Design review of an antibody Fv against acylphosphatase

The target was acylphosphatase from Pseudomonadota.

Target sequence: MNTSPAVRRLLVSGLVQGVGYRHATTVVAARLAVHGWVRNLADGRVEVAVWGEAEAVARLIAWTRQGPPAGRVDGVLVEEGPAAWSGAATGFVQRPTAAGPEAL

Starting Fv, numbered sequentially along each chain: VH: EVKLEESGGGLVQPGGSMKLSCVASGFTGSYVLLNWVRQSPEKGLEWVAEINIKKSNGVTYYAESVKGRFTISSDKSKRSVYLQMNNLRAEDTGIYFCSLSANSSNYWGQGTLVTVSS VL: QAVVTQESALTTSPGETVTLTCRSSTGAVTTDNYVNWVQEKPDHLFTGLIGGTSNRNPGVPARFSGSLIGDKAALTITGAQTDDEAIYFCALLYTFPWVFGGGTKLTVL

Backbone model:
């Protein structure tokens, strides 16, 4: 009954592009066995879509506030993601740079 | 029913070693974490170490105060998680609990007392 | 070093509603702090109540509920009973990992 996946969209601001952020996110996501994707946005932010077991998703979010040592995270906006994401795919991948965030 | 039972506590001298065990059963789910948490009058509840017992290469984490001295491990065939504690100090004295997280729920054992004293 | 702060003591009466709070030194508590609530009774008997802010453990009475209120996490007991007299701890998840509050001693008179 507490088995529904958590589904979140994150928008990460700061010095977060060109510092290994996306790769580090995929490594952490794999360790946590969460699914989704990470990409750069044209405005300099990083966008993360993540879904999975609720505690594991919370742990990924906590990591994203720290980020890799070469970067500096100034903020992470956390939003509910659409439930349909959790039914679509497994695994965690990098996606191409996008002009703006995924419409929710 | 989730059941947790700690053992292995006792009296040990500073610099000594001790191994705690937690036998865990009755849990379900694909993402299950086991934590060691200790309680002392001076510091209250303090998280010590964590292992994911459902991943084959079980990711582990440690509190800074114990990193390098303590090792958490699991043995699925014995349904057990262990805390190997080396180079023990007086400040490691406390009641050690295993705590299990699964399916957004958390469960606790009854604890085992570790006393580090000359 | 994050610090988690709880009321040191609260007093209520049977049938009353009481709310215990849990504050983070790093800012507002959110769902990604994955707040847990645990009850301690003598002698060091710990019972998990709430996980992930609001999810009751199986078998925990419905009078216990977890939520976020303002910038804090909250445990609300609706219709307190005498055997709810206990110490209540919250725990917050940070980058690594759990930080516990100091506990709230609840007296039910």
């Amino acid at each position: 009954m507490n088995t529904s996946p958590a589904v979140r969209r994150l928008l990460v601001s700061g010095l977060v592009q060109g510092v290994g952020y996306r790769h580090a996110t995929t490594v952490v996501a794999a360790r946590l066995a969460v699914h989704g994707w990470v990409r750069n946005l044209a405005d300099g932010r990083v966008e993360v879509a993540v879904w999975g077991e609720a505690e594991a998703v919370a742990r990924l979010i906590a990591w994203t506030r720290q980020g890799p040592p070469a970067g500096r995270v100034d903020g992470v906006l956390v939003e509910e993601g659409p439930a349909a994401w959790s039914g679509a795919a497994t695994g965690f991948v990098q996606r191409p740079t996008a002009a703006g965030p995924e419409a929710l | 029913e989730v059941k947790l039972e700690e053992s292995g506590g006792g009296l040990v001298q500073p610099g000594g070693s001790m191994k705690l065990s937690c036998v865990a059963s009755g849990f379900t789910g694909s993402y299950v974490l086991l934590n060691w948490v200790r309680q002392s009058p001076e510091k209250g509840l303090e998280w010590v170490a964590e292992i994911n017992i459902k991943k084959s290469n079980g990711v582990t984490y440690y509190a800074e105060s114990v990193k390098g001295r303590f090792t958490i491990s699991s043995d699925k065939s014995k349904r057990s998680v262990y805390l190997q504690m080396n180079n023990l100090r007086a400040e490691d004295t406390g009641i050690y609990f295993c705590s299990l997280s699964a399916n957004s729920s958390n469960y606790w054992g009854q604890g085992t007392l570790v006393t580090v004293s000359s | 070093q994050a610090v988690v702060t709880q009321e040191s003591a609260l007093t209520t009466s049977p049938g009353e509603t009481v709310t215990l709070t849990c504050r983070s030194s790093t800012g507002a508590v959110t769902t990604d702090n994955y707040v847990n609530w645990v009850q301690e009774k003598p002698d060091h008997l710990f019972t998990g109540l709430i996980g992930g802010t609001s999810n009751r453990n199986p078998g925990v009475p419905a009078r216990f509920s977890g939520s976020l209120i303002g910038d804090k996490a909250a445990l609300t007991i609706t219709g307190a009973q005498t055997d709810d007299e206990a110490i209540y701890f919250c725990a917050l998840l940070y980058t690594f990992p759990w930080v516990f509050g100091g506990g709230t001693k609840l007296t039910v008179l």

All structures and effects on binding described here are a model's predictions, presumably reasonable but never measured.

Round 1 combined VH S104T in CDR-H3 with VL L93A in CDR-L3. The serine grazed target N2, while the leucine lay against target A58 and R59. With these substitutions, predicted binding came out weaker than for the starting design, which remained the current lead. The variant could not be placed reliably on the target. Shortening the leucine probably removed useful hydrophobic contact, although the threonine may also have contributed.

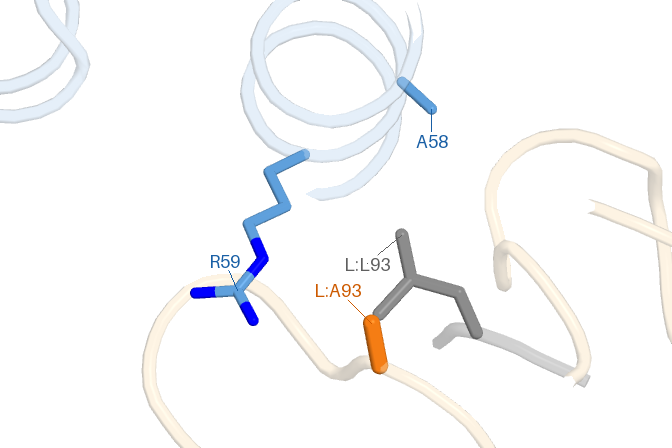
VL L93A beside target A58 and R59, with the old side chain in gray, the new one in orange and target residues in blue. In every panel, a dashed line is a polar contact in that particular model; some don't hold up in repeat predictions, and the text doesn't count them.

Round 2 introduced VL Y94D and VL P97T, both in CDR-L3. The tyrosine only brushed target A62, and the proline had no consistent contact. Predicted binding improved, and this variant became the current lead. Neither new residue settled against the target, but VL T95 now met target W63, VL F96 met target L32, and VH K55 hydrogen-bonded to the backbone of target A30. The benefit was plausibly indirect, through a change in how the loop presented its other side chains.

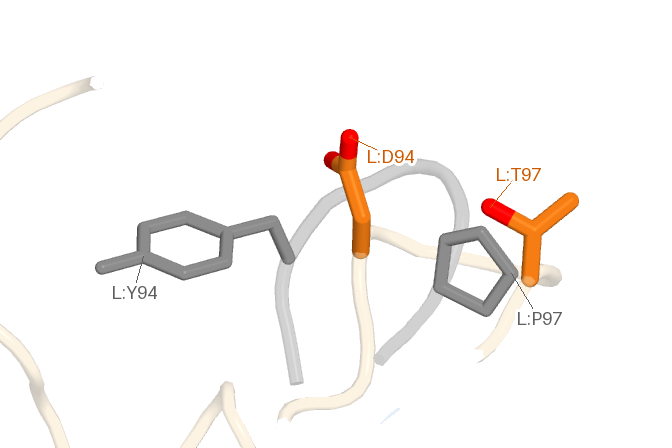
VL Y94D and VL P97T, with no target residue near enough to be drawn.

Round 3 paired VH Y107K in CDR-H3 with VL P58A in CDR-L2. Both original residues reached target M1, the tyrosine faintly and the proline more closely. Owing to this pair, the modelled complex weakened greatly and had no dependable arrangement, so the lead was kept. Lost packing around the target's N-terminus or altered loop shapes could have been responsible.

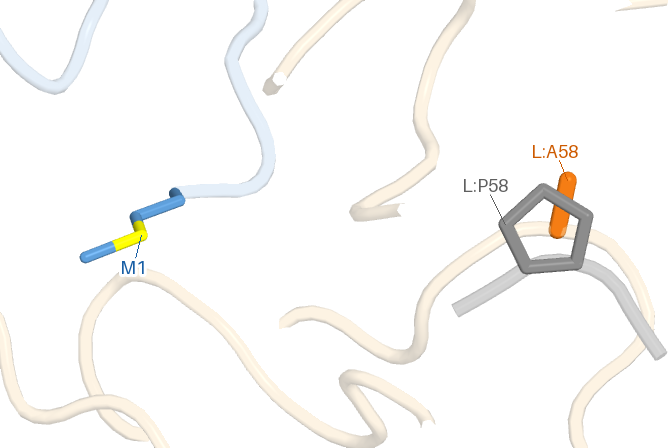
VL P58A beside target M1.

Round 4 made two CDR-L1 substitutions, VL D32N and VL Y34F. The aspartate touched target I61 and formed a salt bridge with target R65, while the tyrosine rested on target A54 and E55. For predicted binding, the pair was very harmful and was dropped. No convincing binding mode emerged. Although both changes preserved size fairly well, they removed a charge and a hydroxyl, either of which might have helped position the loop on this helix.

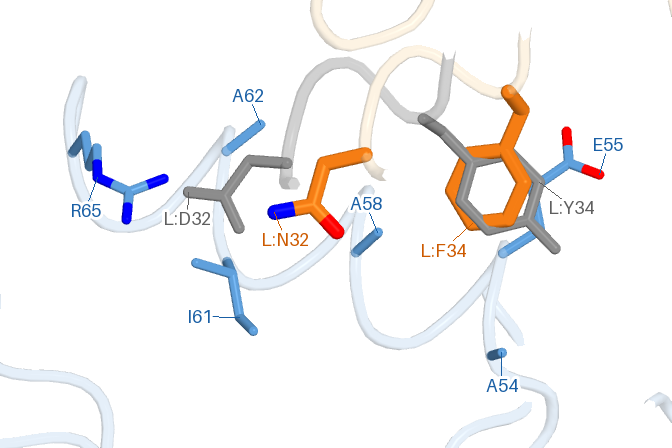
VL Y34F and VL D32N near target A54, E55, A58, I61, A62 and R65.

Round 5 combined VH S101R in CDR-H3 with VL D94Y, restoring the original tyrosine. The serine hydrogen-bonded to target E55, and the aspartate had no lasting contact. The substitutions were predicted to render the Fv far more potent at binding, making it the current lead. VH R101 formed a salt bridge with target E55, despite lying near the like charge of target R59. VL Y94 stayed unengaged, and contacts from VH Y31 to target E55 and VL D32 to target I61 were lost. The new charge pair was the likeliest explanation, though it was not tested alone.

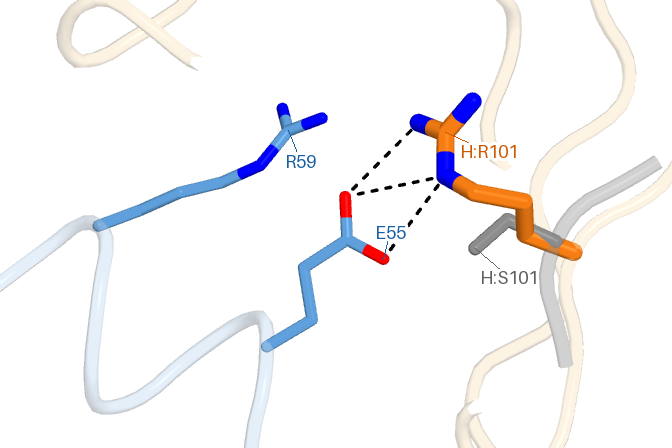
VH S101R beside target E55 and R59.

Round 6 tried VH S105K in CDR-H3 and VL L93Y. The serine had no regular partner, whereas the leucine leaned on target R59. With the current lead as the baseline, the pair sharply lowered predicted affinity and was discarded. The model found no trustworthy placement. A rigid aromatic ring may have fitted poorly where the leucine sat, but the added lysine could not be excluded as a cause.

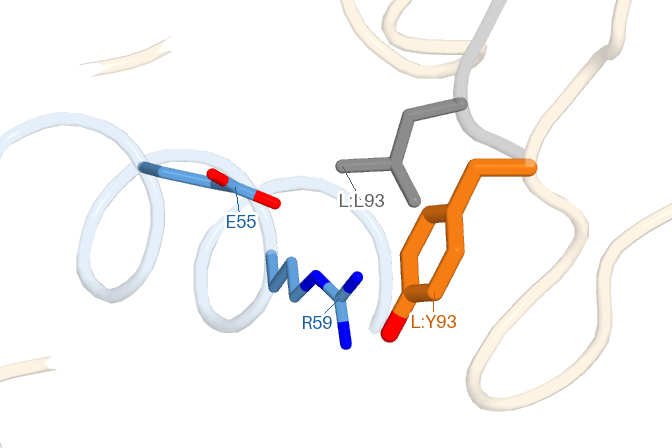
VL L93Y beside target E55 and R59.

Round 7 introduced VL D32Y and, in CDR-L3, VL W98Y. The aspartate contacted target A62 and paired with target R65, while the tryptophan skimmed target E55 and R59. Predicted binding came out weaker than for the current lead, which stood. VL Y32 spread across target I61, A62, R65 and V78, and VL Y98 hydrogen-bonded to target E55. These additions apparently did not offset the loss of the salt bridge, the tryptophan's bulk, or both.

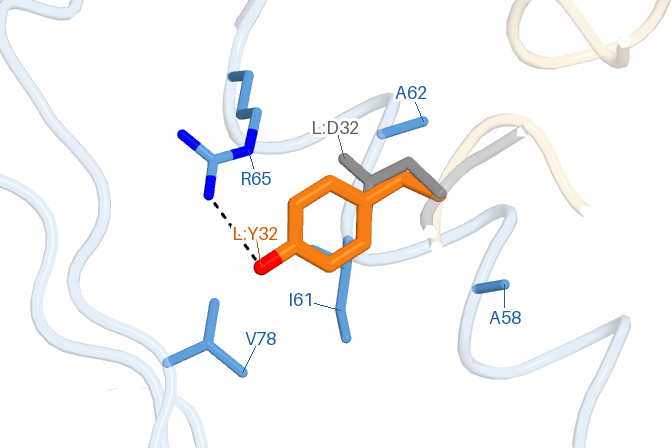
VL D32Y near target A58, I61, A62, R65 and V78.

Round 8 changed two residues without persistent target contacts, through VH S30N in CDR-H1 and VH N57R in CDR-H2. Predicted binding stayed about where it was, and the lead did not change. Neither replacement engaged the target, which probably explained why even an added charge mattered little.

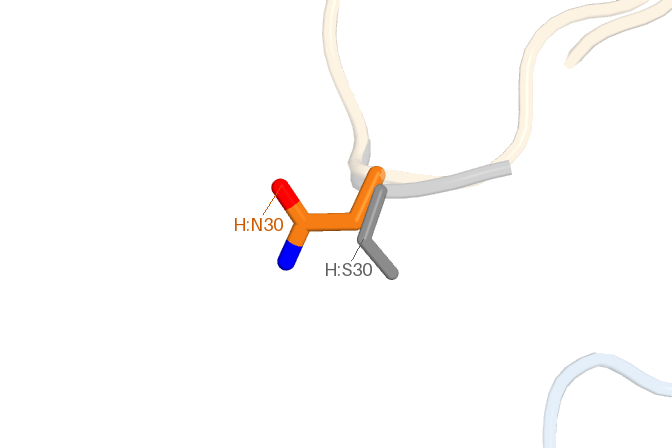
VH S30N, with no target residue within drawing range.

Round 9 paired VH K55L in CDR-H2 with VH S105R. The lysine by then only grazed target A30 and A33, and the serine had no stable contact. The modelled complex remained about as strong as before, and the pair was not adopted. The leucine brushed target R31 and A33, the arginine brushed target N2, and VL D32 lost its contact with target A62. Both positions seemed peripheral. Tolerance of a positive charge at VH 105 also pointed toward VL L93Y as the problem in round 6.

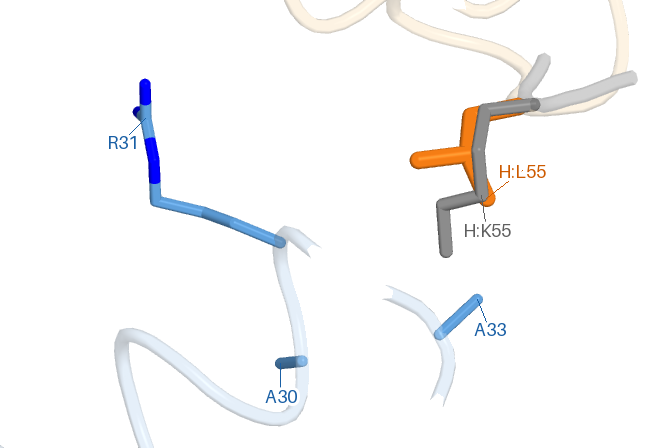
VH K55L near target A30, R31 and A33.

Round 10 combined VH N103L in CDR-H3 with VL D32I. The asparagine lightly touched target T3 and E53, and the aspartate held its contacts with target A62 and R65. For predicted binding, the pair was largely inconsequential, leaving the lead in place. VH L103 remained marginal near target N2, T3 and E53, while VL I32 lay against target I61, A62 and R65. The salt bridge thus appeared replaceable, perhaps because compact hydrophobic packing compensated for it.

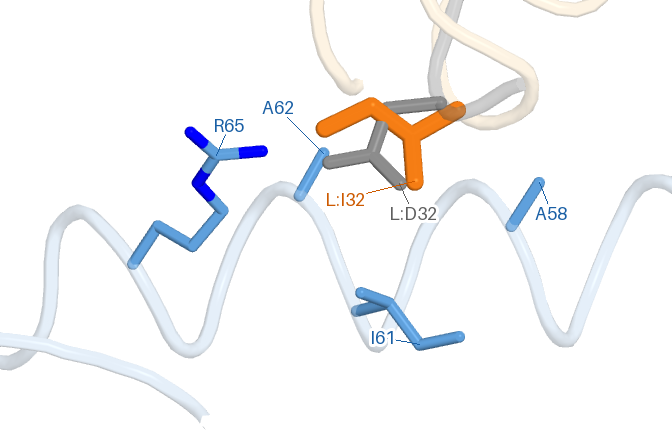
VL D32I near target A58, I61, A62 and R65.

Round 11 brought back VL D32N, this time with VL Y34R. The aspartate again started from target A62 and R65, and the tyrosine from target A54 and E55. The substitutions were predicted to make the Fv a much less potent binder than the current lead and were rejected. VL N32 touched target I61 and hydrogen-bonded to the backbone of target A58. VL R34 lay along target A54, E55 and A58 without forming a salt bridge. A flexible, charged side chain may have covered this alanine-rich surface poorly, though the asparagine was also suspect after round 4.

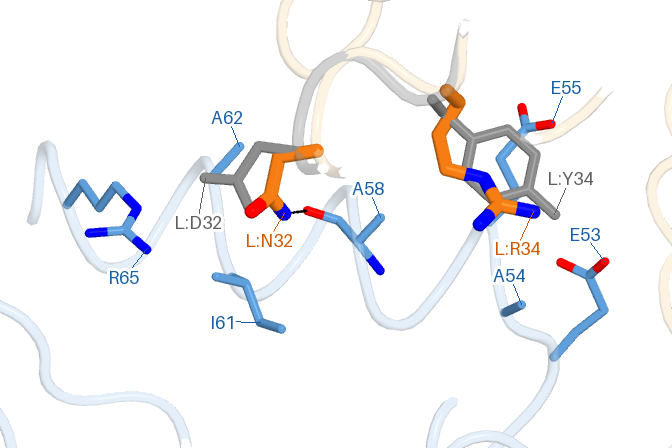
VL Y34R and VL D32N near target E53, A54, E55, A58, I61, A62 and R65.

Round 12 made VH L33K in CDR-H1 and VL F96W in CDR-L3. The leucine barely reached target E55 and R59, while the phenylalanine nestled against target L32 and W63. Against the current lead, the pair lowered predicted affinity and was set aside. VH K33 formed salt bridges with target E53 and E55. VL W96 touched target V28, R31 and L32 and made a backbone hydrogen bond to target R59, but no longer met target W63. Other contacts shifted too, including the loss of VH V59 against target R31. The cost of burying a lysine or accommodating a larger ring may have outweighed the gains.

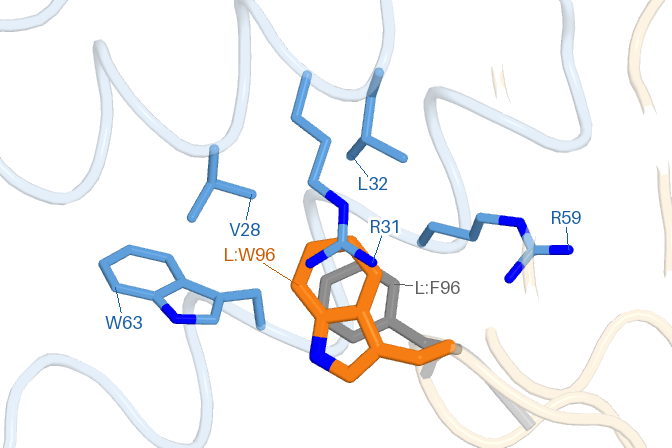
VL F96W among target V28, R31, L32, R59 and W63.

Round 13 paired VH R101Q with VL Y34N. The arginine formed the salt bridge to target E55 near R59, and the tyrosine covered target A54 and E55. Predicted binding came out far weaker, with no reliable complex, and the lead was retained. Removing both a charge and an aromatic ring from around target E55 probably left that site poorly held.

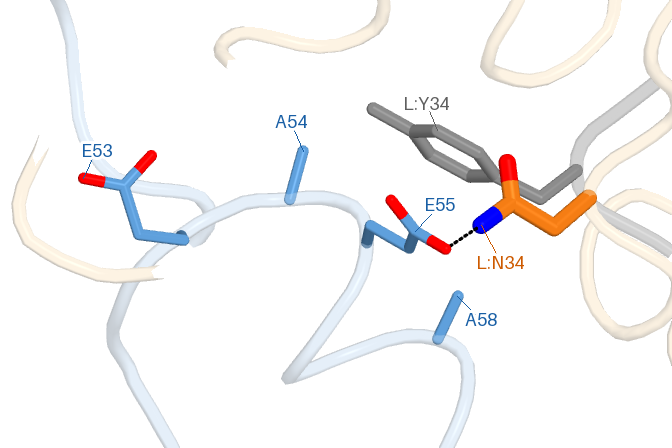
VL Y34N near target E53, A54, E55 and A58.

Round 14 tried VH L33S and VL L93K. The VH leucine lay at the edge of target E55 and R59, and the VL leucine pressed against target R59. Predicted binding got much worse, so neither was kept. The variant's position on the target was uncertain. Both substitutions reduced hydrophobic surface, and the lysine would presumably have faced repulsion from target R59.

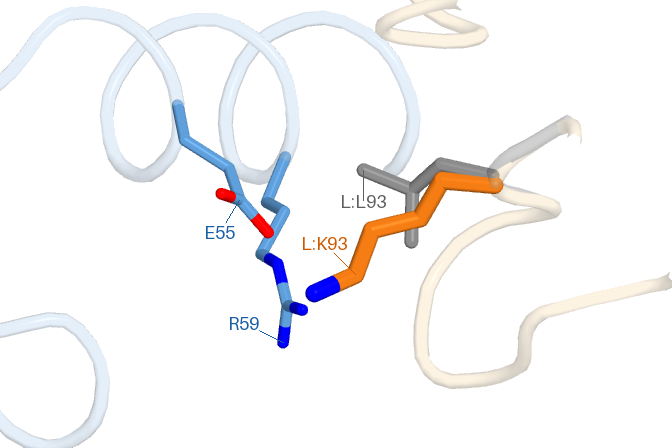
VL L93K beside target E55 and R59, with the variant laid onto the earlier design's pose.

Round 15 combined VH S104E with VL Y34S. The first site grazed target E53 and A54, and the tyrosine sat on target A54 and E55. Owing to these substitutions, the modelled complex weakened, and the lead stayed. VH E104 brushed target A54 and E55, VL S34 scarcely reached target E55, and VL D32 lost contact with target A62. The missing ring was a likely cause, possibly compounded by placing a glutamate beside an acidic patch.

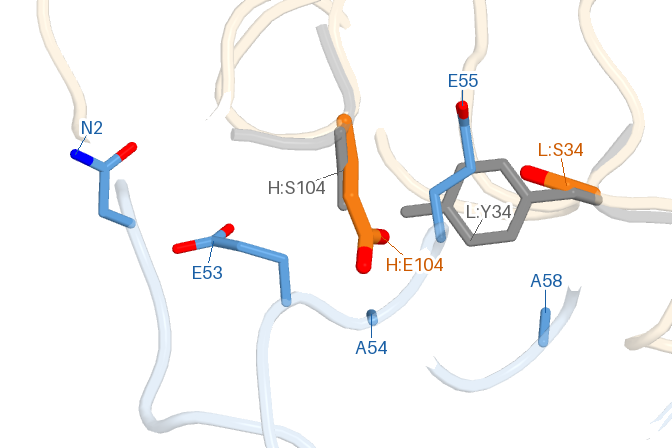
VL Y34S and VH S104E near target N2, E53, A54, E55 and A58.

Round 16 paired VH Y31W in CDR-H1 with VL L93Y. The tyrosine contacted target E53 and A56, and the leucine contacted target R59. For predicted binding, the pair was very harmful and was not carried forward. VH W31 hydrogen-bonded to the backbone of target L32 and covered target E53, E55, A56 and R59. VL Y93 touched target R59 and A62, while VL T95 lost target A62. These broader contacts did not explain the decline, although VL L93Y had now appeared in both this setback and round 6.

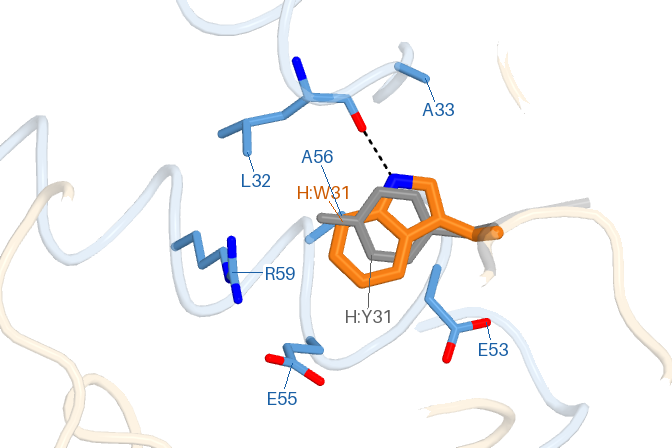
VH Y31W among target L32, A33, E53, E55, A56 and R59.

Round 17 introduced VH Y31I and VH L33Y. The tyrosine lay against target E53 and A56, while the leucine made only glancing contact with target E55 and R59. The pair was predicted to make the Fv a more potent binder, and it became the current lead. VH I31 met target A33 and E53, and VH Y33 packed against target E55 and R59. VH N103 and VL P58 also gained contact with target M1. Moving the aromatic bulk along CDR-H1 plausibly filled the space over the charged side chains better, though neither substitution was isolated.

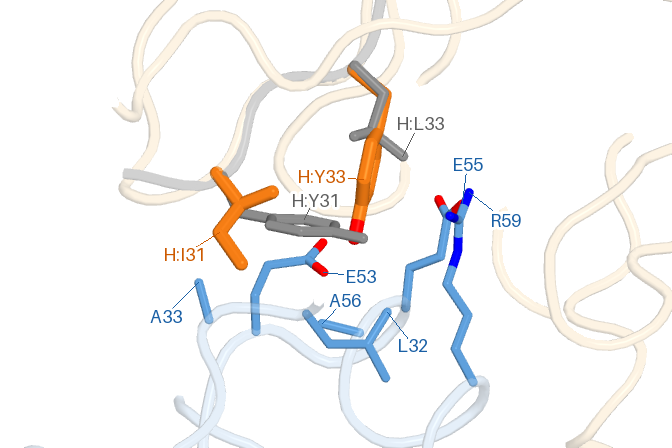
VH Y31I and VH L33Y near target L32, A33, E53, E55, A56 and R59.

Round 18 combined VL Y34N with VL F96Y. The tyrosine covered target A54, E55 and A58 and hydrogen-bonded to the backbone of E55, while the phenylalanine contacted target V28, L32 and W63. With the current lead as the baseline, the pair greatly lowered predicted affinity and was dropped. VL N34 kept only target E55, with a hydrogen bond. VL Y96 kept target L32 and, like VH Y61, gained a hydrogen bond to target R31, while VH N103 lost target M1. The new polar contacts apparently could not replace the lost packing.

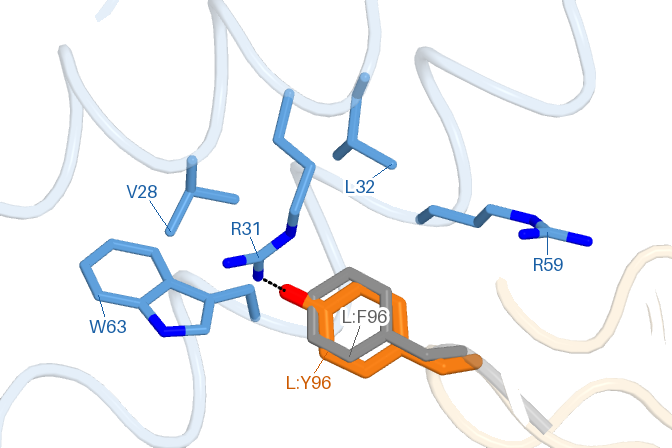
VL F96Y among target V28, R31, L32, R59 and W63.

The best design overall was the round 17 lead, carrying VH Y31I, VH L33Y, VH S101R and VL P97T. Its interface was modelled with confidence, and it was predicted to bind far better than the starting Fv.

Final Fv: VH: EVKLEESGGGLVQPGGSMKLSCVASGFTGSIVYLNWVRQSPEKGLEWVAEINIKKSNGVTYYAESVKGRFTISSDKSKRSVYLQMNNLRAEDTGIYFCSLRANSSNYWGQGTLVTVSS VL: QAVVTQESALTTSPGETVTLTCRSSTGAVTTDNYVNWVQEKPDHLFTGLIGGTSNRNPGVPARFSGSLIGDKAALTITGAQTDDEAIYFCALLYTFTWVFGGGTKLTVL

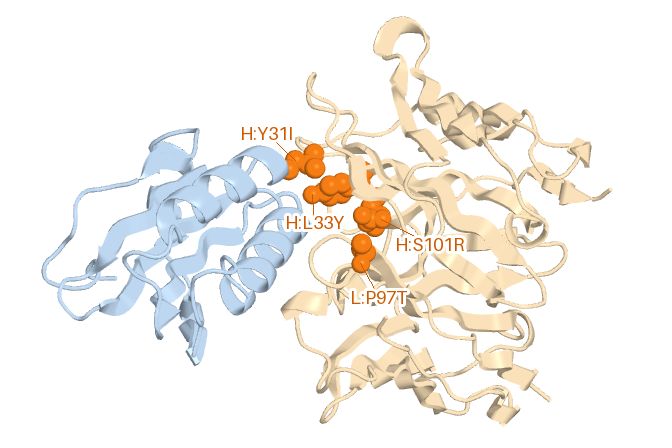
The final complex, with the target in pale blue, the binder in pale orange and side chains that differ from the start as orange spheres.

The predictions favored a binder that combined charge pairing with close packing on the target helix running from A54 to R65. Target E55 was best served by an arginine at VH 101 and tyrosines at VH 33 and VL 34, the latter also covering target A54 and A58. Target R59 paired with VH E50 and packed against VH Y33 and VL L93. A phenylalanine at VL 96 suited the hydrophobic patch of target V28, L32 and W63, with VL T95 alongside. Toward the edges, an isoleucine at VH 31 fitted by target A33 and E53, and target R65 accepted either aspartate or isoleucine at VL 32.

The predictions argued against replacing VL Y34, L93 or F96, since every variant that did so fared worse, though always with another substitution present. They also disfavored variants with asparagine or tyrosine at VL 32, lysine or serine at VH 33, or the pair VH Y107K and VL P58A. Changes at VH 30, 55, 57 and 103 offered little. Extra salt bridges, hydrogen bonds or bulk did not improve predicted binding when they came at the expense of the central packing.